The target was the UbiC transcription regulator-associated domain protein from Holdemania.

Target sequence: MNEEVFVTRQLDQFESITQALEARGFHYTYPILNQSVIEANKLISEQLQIPIATRIFSYRKLRIVEEKPRSIEQVYIEYEKVRGIEALPLENRSLYRVLREQFGYDIRRNEEEIRIVHASEEEARLLHVAEDAEILMSTGLTYLDSVKPFEYFQIVAIPSFFKFRSVTTV

Starting minibinder sequence: MTIEERVKEQKKKLKSYKEQKKFLKEIFDEVYDETGDADLAYEVLEDAYLELGGRTWQPRGFYEKFKREREAKQ

All structures and outcomes here were computed rather than measured, and real binding may differ.

## Candidate 1: position 56

Swapped into the starting binder, Thr56 to Met impaired predicted binding. The loop threonine had packed against and hydrogen-bonded to the target's Tyr76 and Gln154, and with methionine no reliable complex emerged. A longer side chain lacking a hydroxyl probably suited this polar spot less well.

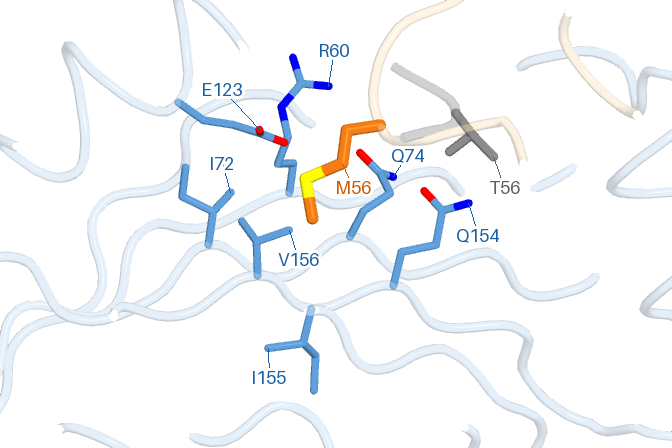
Binder Thr56 to Met, with the old side chain gray, the new one orange, and target residues including Gln74, Gln154 and Val156 blue. Here and below, any dashes link polar atoms that lie close in one sampled model; the description keeps to bonds found in a majority of the models.

## Candidate 2: position 51

The binder's Glu51 to Lys substitution reduced predicted affinity. This third-helix glutamate had made no stable contact with the target, so the contacts did not explain why reversing its charge left the binder's placement uncertain.

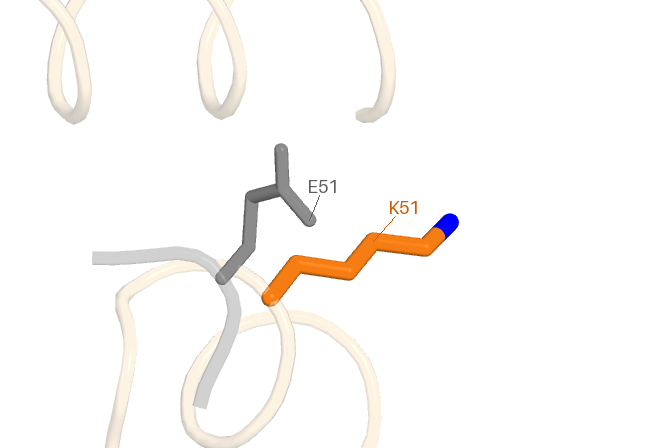
Binder Glu51 to Lys, with no target residue near enough to show.

## Candidate 3: positions 55 and 58

Versus the starting binder, Arg55 to Val with Gln58 to Asn was predicted to bind worse. The loop arginine had lain against the target's Val117, Met137 and Val156, hydrogen-bonded to the His118 backbone and formed a salt bridge with Glu123. The glutamine, in the fourth helix, had hydrogen-bonded to target Ser120 and Glu123. No clear binding mode remained, perhaps because the shorter replacements could not reach those partners.

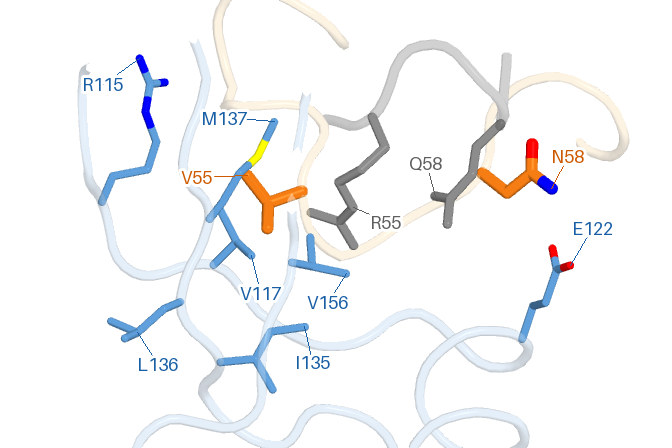
Binder Arg55 to Val and Gln58 to Asn, overlaid on the earlier pose near target Val117, Met137 and Val156.

## Candidate 4: position 16

Introducing Ser16 to Val into the binder weakened modelled binding. This loop serine had only grazed the target's His118 and Asp132, which hardly explained why the valine version could not be placed with confidence.

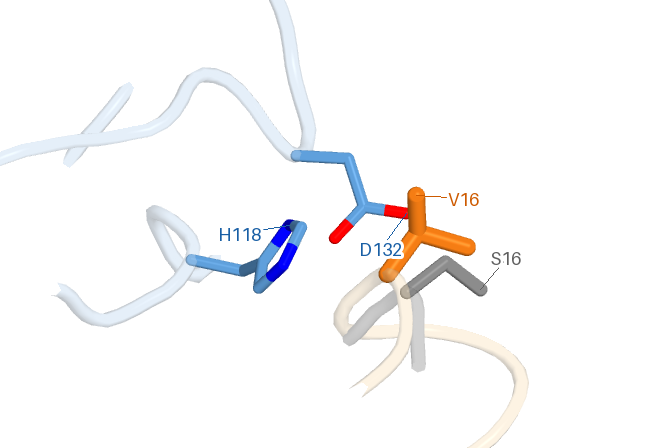
Binder Ser16 to Val, overlaid on the earlier pose beside target His118 and Asp132.

## Candidate 5: positions 17 and 47

Together, the binder edits Tyr17 to Val and Asp47 to Phe lowered expected affinity. The second-helix tyrosine had rested on the target's Ser120, with its backbone hydrogen-bonded to Asp132, while the third-helix aspartate had formed a salt bridge with target Lys42. The new complex was poorly defined, and losing either the tyrosine ring or the charge could have contributed.

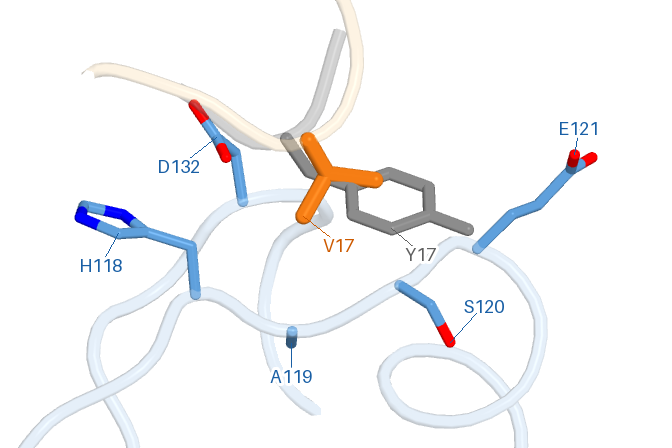
Binder Tyr17 to Val near target His118, Ser120 and Asp132.

## Candidate 6: positions 54 and 55

Compared with the starting binder, Gly54 to Phe with Arg55 to Ser bound worse in the prediction, with no dependable placement. The loop glycine had only brushed the target's Met137 and Gln154. Phenylalanine may have crowded or strained the loop, and serine could not supply arginine's salt bridge to target Glu123, but these effects were not separated.

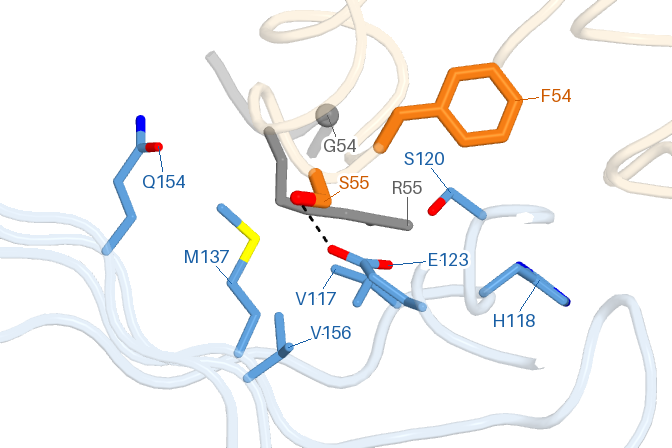
Binder Gly54 to Phe and Arg55 to Ser near target Glu123, Met137 and Gln154.

## Candidate 7: position 17

Made alone in the binder, Tyr17 to Asn impaired computed binding and left the complex uncertain. Asparagine could in principle have kept the backbone hydrogen bond to target Asp132, so the ring's packing against target Ser120 was the likelier loss. That reading also fitted the earlier valine.

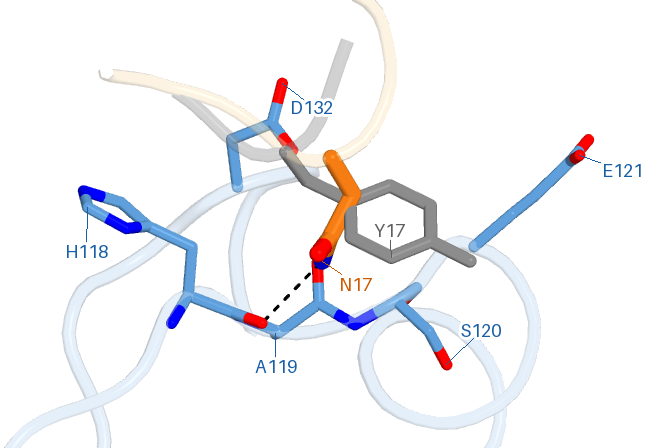
Binder Tyr17 to Asn near target Ala119, Ser120 and Asp132.

## Candidate 8: position 14

The binder's Leu14 to Asn substitution reduced modelled affinity. The loop leucine had no lasting target contact, and the variant had no well-defined position on the target. Leucine may have supported the binder's own fold, though the contacts gave no explanation. The starting binder remained the best design so far.

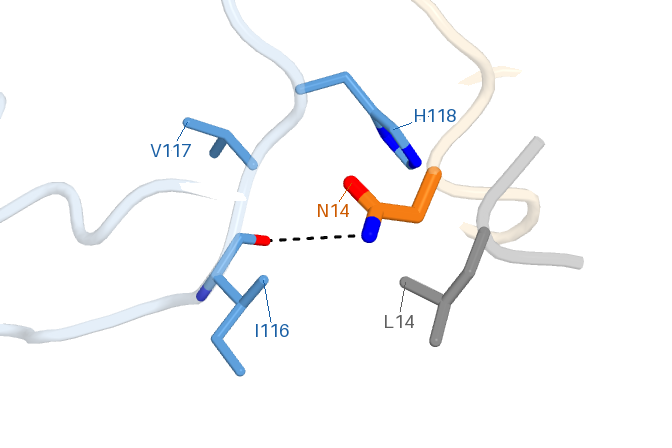
Binder Leu14 to Asn near target Ile116, Val117 and His118.

## Candidate 9: positions 16 and 58

Versus the starting binder, Ser16 to Thr with Gln58 to Ile was predicted to bind far better. Threonine, like serine, only skimmed the target's His118 and Asp132. Isoleucine traded glutamine's hydrogen bonds to target Ser120 and Glu123 for packing against Glu123.

Elsewhere, binder Tyr17 gained packing against target His118, and binder Lys18 met target Asp132 through packing and a backbone hydrogen bond. Binder Glu46 lost its hydrogen bond to target Asn41. Closer seating of the second helix may have driven the gain, though neither edit could be credited alone. Both were carried forward.

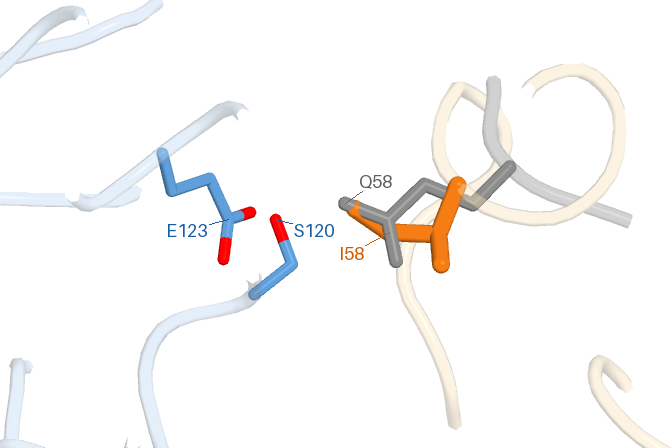
Binder Gln58 to Ile beside target Ser120 and Glu123.

## Candidate 10: positions 17 and 57

Swapped into the best design so far, Tyr17 to Thr and Trp57 to Gln severely impaired predicted binding. The tyrosine had covered the target's stretch from His118 to Glu121. The loop tryptophan had nestled among target Arg60, Ile72, Gln74, Glu123, Gln154 and Val156, also hydrogen-bonding to Glu123. No convincing complex remained, plausibly because the smaller polar side chains could not replace those broad aromatic surfaces.

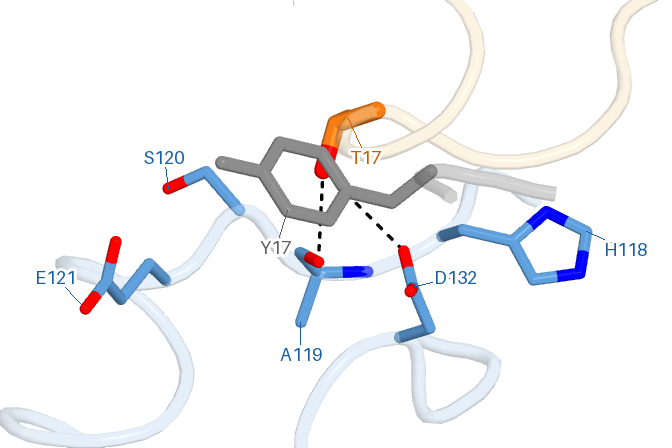
Binder Tyr17 to Thr near target His118, Ser120 and Glu121.

## Candidate 11: position 50

The binder's Leu50 to Tyr substitution enhanced predicted affinity and was kept. Both the old and new side chains leaned from the third helix onto the target's Leu43. The ring may have covered that hydrophobic residue more fully, although it gained no new partner.

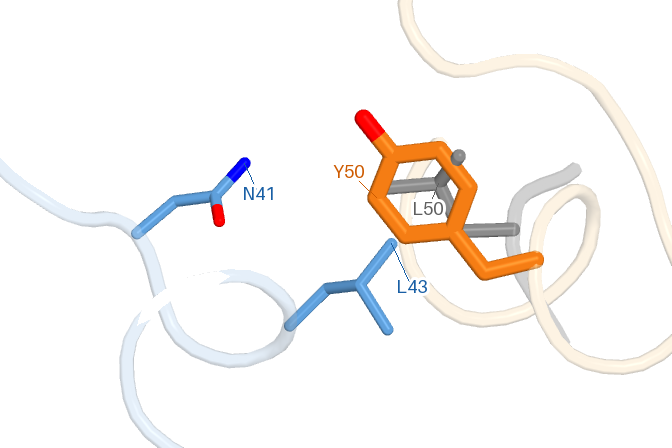
Binder Leu50 to Tyr beside target Asn41 and Leu43.

## Candidate 12: positions 17 and 55

Against the best design so far, Tyr17 to Asn with Arg55 to Ile was expected to bind far worse. The tyrosine had by then added a hydrogen bond to target Glu121, and the arginine still held the target's His118 backbone and Glu123. Asparagine lacked the ring and isoleucine the charged tip, so the uncertain complex probably reflected two anchors weakened at once.

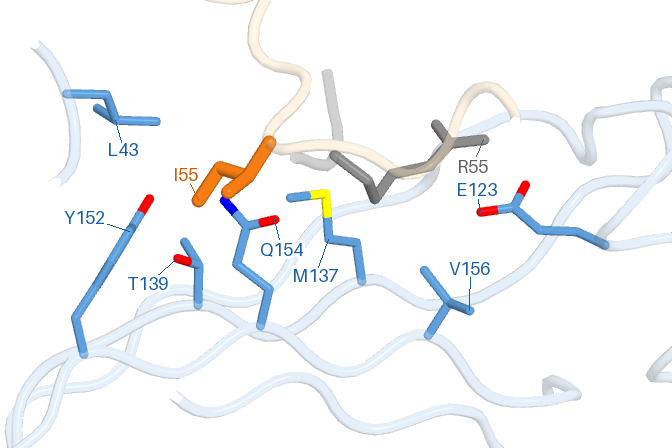
Binder Arg55 to Ile, overlaid on the earlier pose near target Glu123, Met137 and Val156.

## Candidate 13: position 15

Placed in the best design so far, Lys15 to Tyr sharply weakened modelled binding. The loop lysine had hydrogen-bonded through its backbone to target His118, and the variant could not be reliably positioned. Tyrosine offered the same backbone groups, so that contact alone did not explain the result; its bulk may have disturbed the loop.

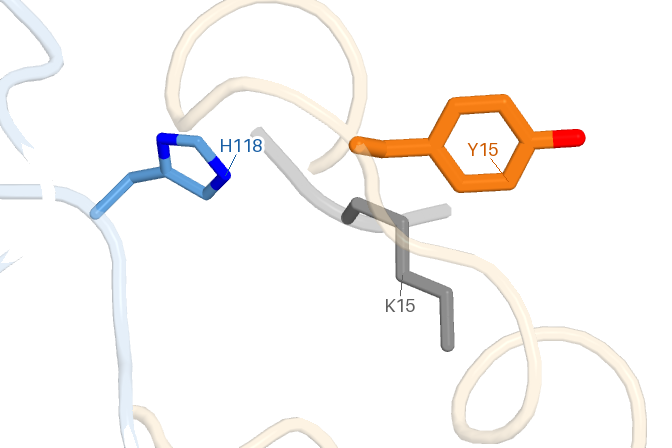
Binder Lys15 to Tyr beside target His118.

## Candidate 14: position 62

The binder's Phe62 to Leu substitution raised computed affinity and was carried forward. Neither residue at this fourth-helix position made sustained contact with the target. Binder Tyr17 lost its packing and hydrogen bond with target Glu121, and binder Lys18 lost its packing against target Asp132. These losses did not explain the gain, which may have arisen within the binder's fold.

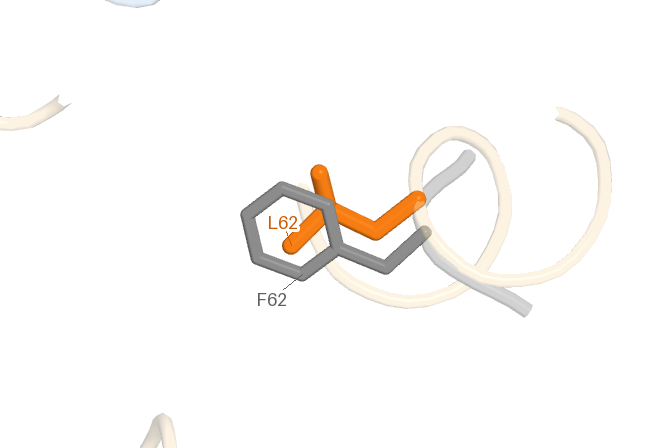
Binder Phe62 to Leu, with no target residue close enough to appear.

## Candidate 15: position 56

Versus the best design so far, Thr56 to Asn was predicted to bind worse. Asparagine kept the contacts with target Tyr76 and the backbone hydrogen bond to target Gln154, but packed against target Leu43 in place of Gln154. Taken with the methionine result, this suggested that threonine's compact, branched shape mattered as well as its polarity.

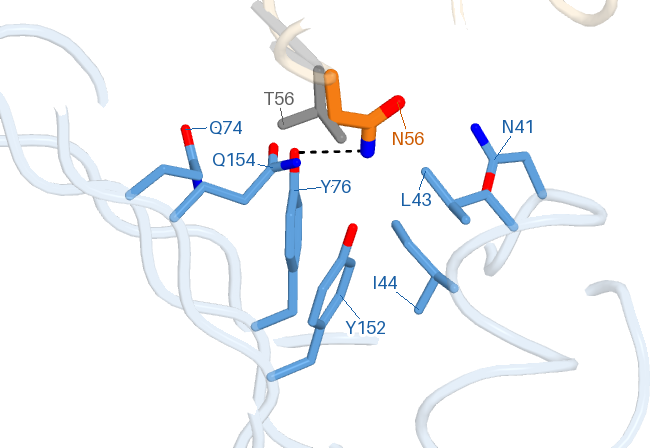
Binder Thr56 to Asn near target Leu43, Tyr76 and Gln154.

## Candidate 16: positions 18 and 55

Added to the best design so far, Lys18 to His and Arg55 to Val greatly impaired predicted binding. Histidine kept the backbone bond to target Asp132 and added packing and hydrogen bonds with target Glu131 and Asp132. Valine retained only the arginine's packing against target Met137.

Binder Trp57 also let go of target Glu123, and binder Tyr17 exchanged packing against target His118 for Glu121. Binder Tyr50 and Ile58 gained contacts with target Asn41 and Ser120, respectively. The additions apparently could not offset the losses around the arginine, although neither edit was isolated.

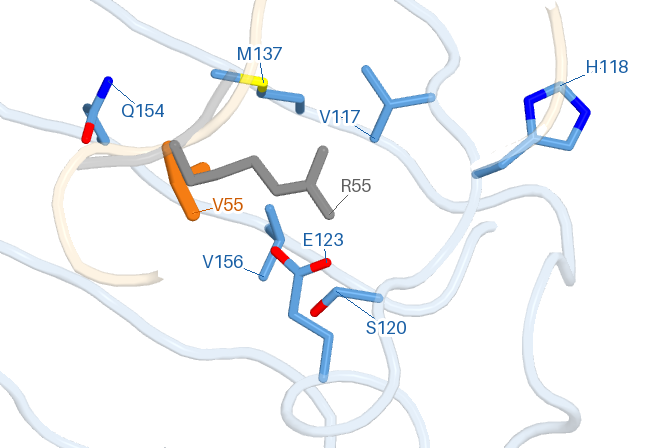
Binder Arg55 to Val near target Val117, Glu123 and Met137.

## The resulting design

Candidate 14 was the best overall and was predicted to bind far better than the start, with a confidently modelled interface. It carried Ser16 to Thr, Leu50 to Tyr, Gln58 to Ile and Phe62 to Leu.

Final sequence: MTIEERVKEQKKKLKTYKEQKKFLKEIFDEVYDETGDADLAYEVLEDAYYELGGRTWIPRGLYEKFKREREAKQ

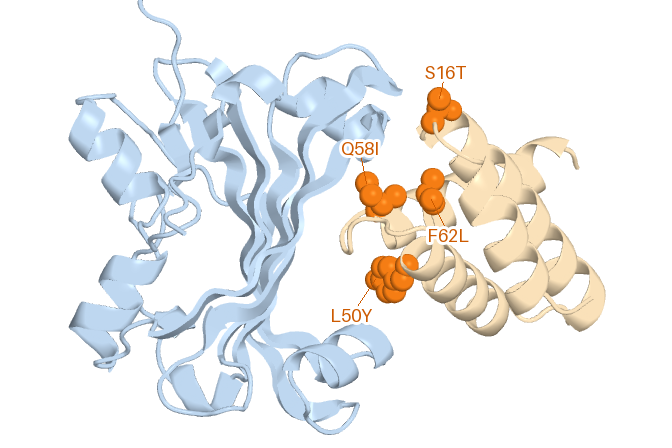
The whole final complex, with the target pale blue, the binder pale orange and side chains that differ from the start as orange spheres.

## What the predictions favored

The predictions favored a binder loop of Arg55, Thr56 and Trp57. Arginine offered length to span the target's Val117, Met137 and Val156, and a positive charge for Glu123. Compact, polar threonine suited target Tyr76 and Gln154, while tryptophan's large ring covered the surface around target Ile72. Every candidate replacing the arginine or tryptophan fared worse, though each also carried another edit.

A second anchor favored aromatic Tyr17 on the binder, lying along target His118 to Ser120, with backbone hydrogen bonds from binder positions 15, 17 and 18 to target His118 or Asp132. Elsewhere on the binder, the predictions preferred Tyr50 against target Leu43, Thr16 and Ile58 as a pair, and Leu62 away from the interface.

They argued against shrinking binder positions 17, 55 or 57, and against methionine or asparagine at 56. Sparse side-chain contact with the target did not make a binder position safe to edit: Leu14 to Asn, Lys15 to Tyr, Ser16 to Val and Glu51 to Lys each weakened predicted binding.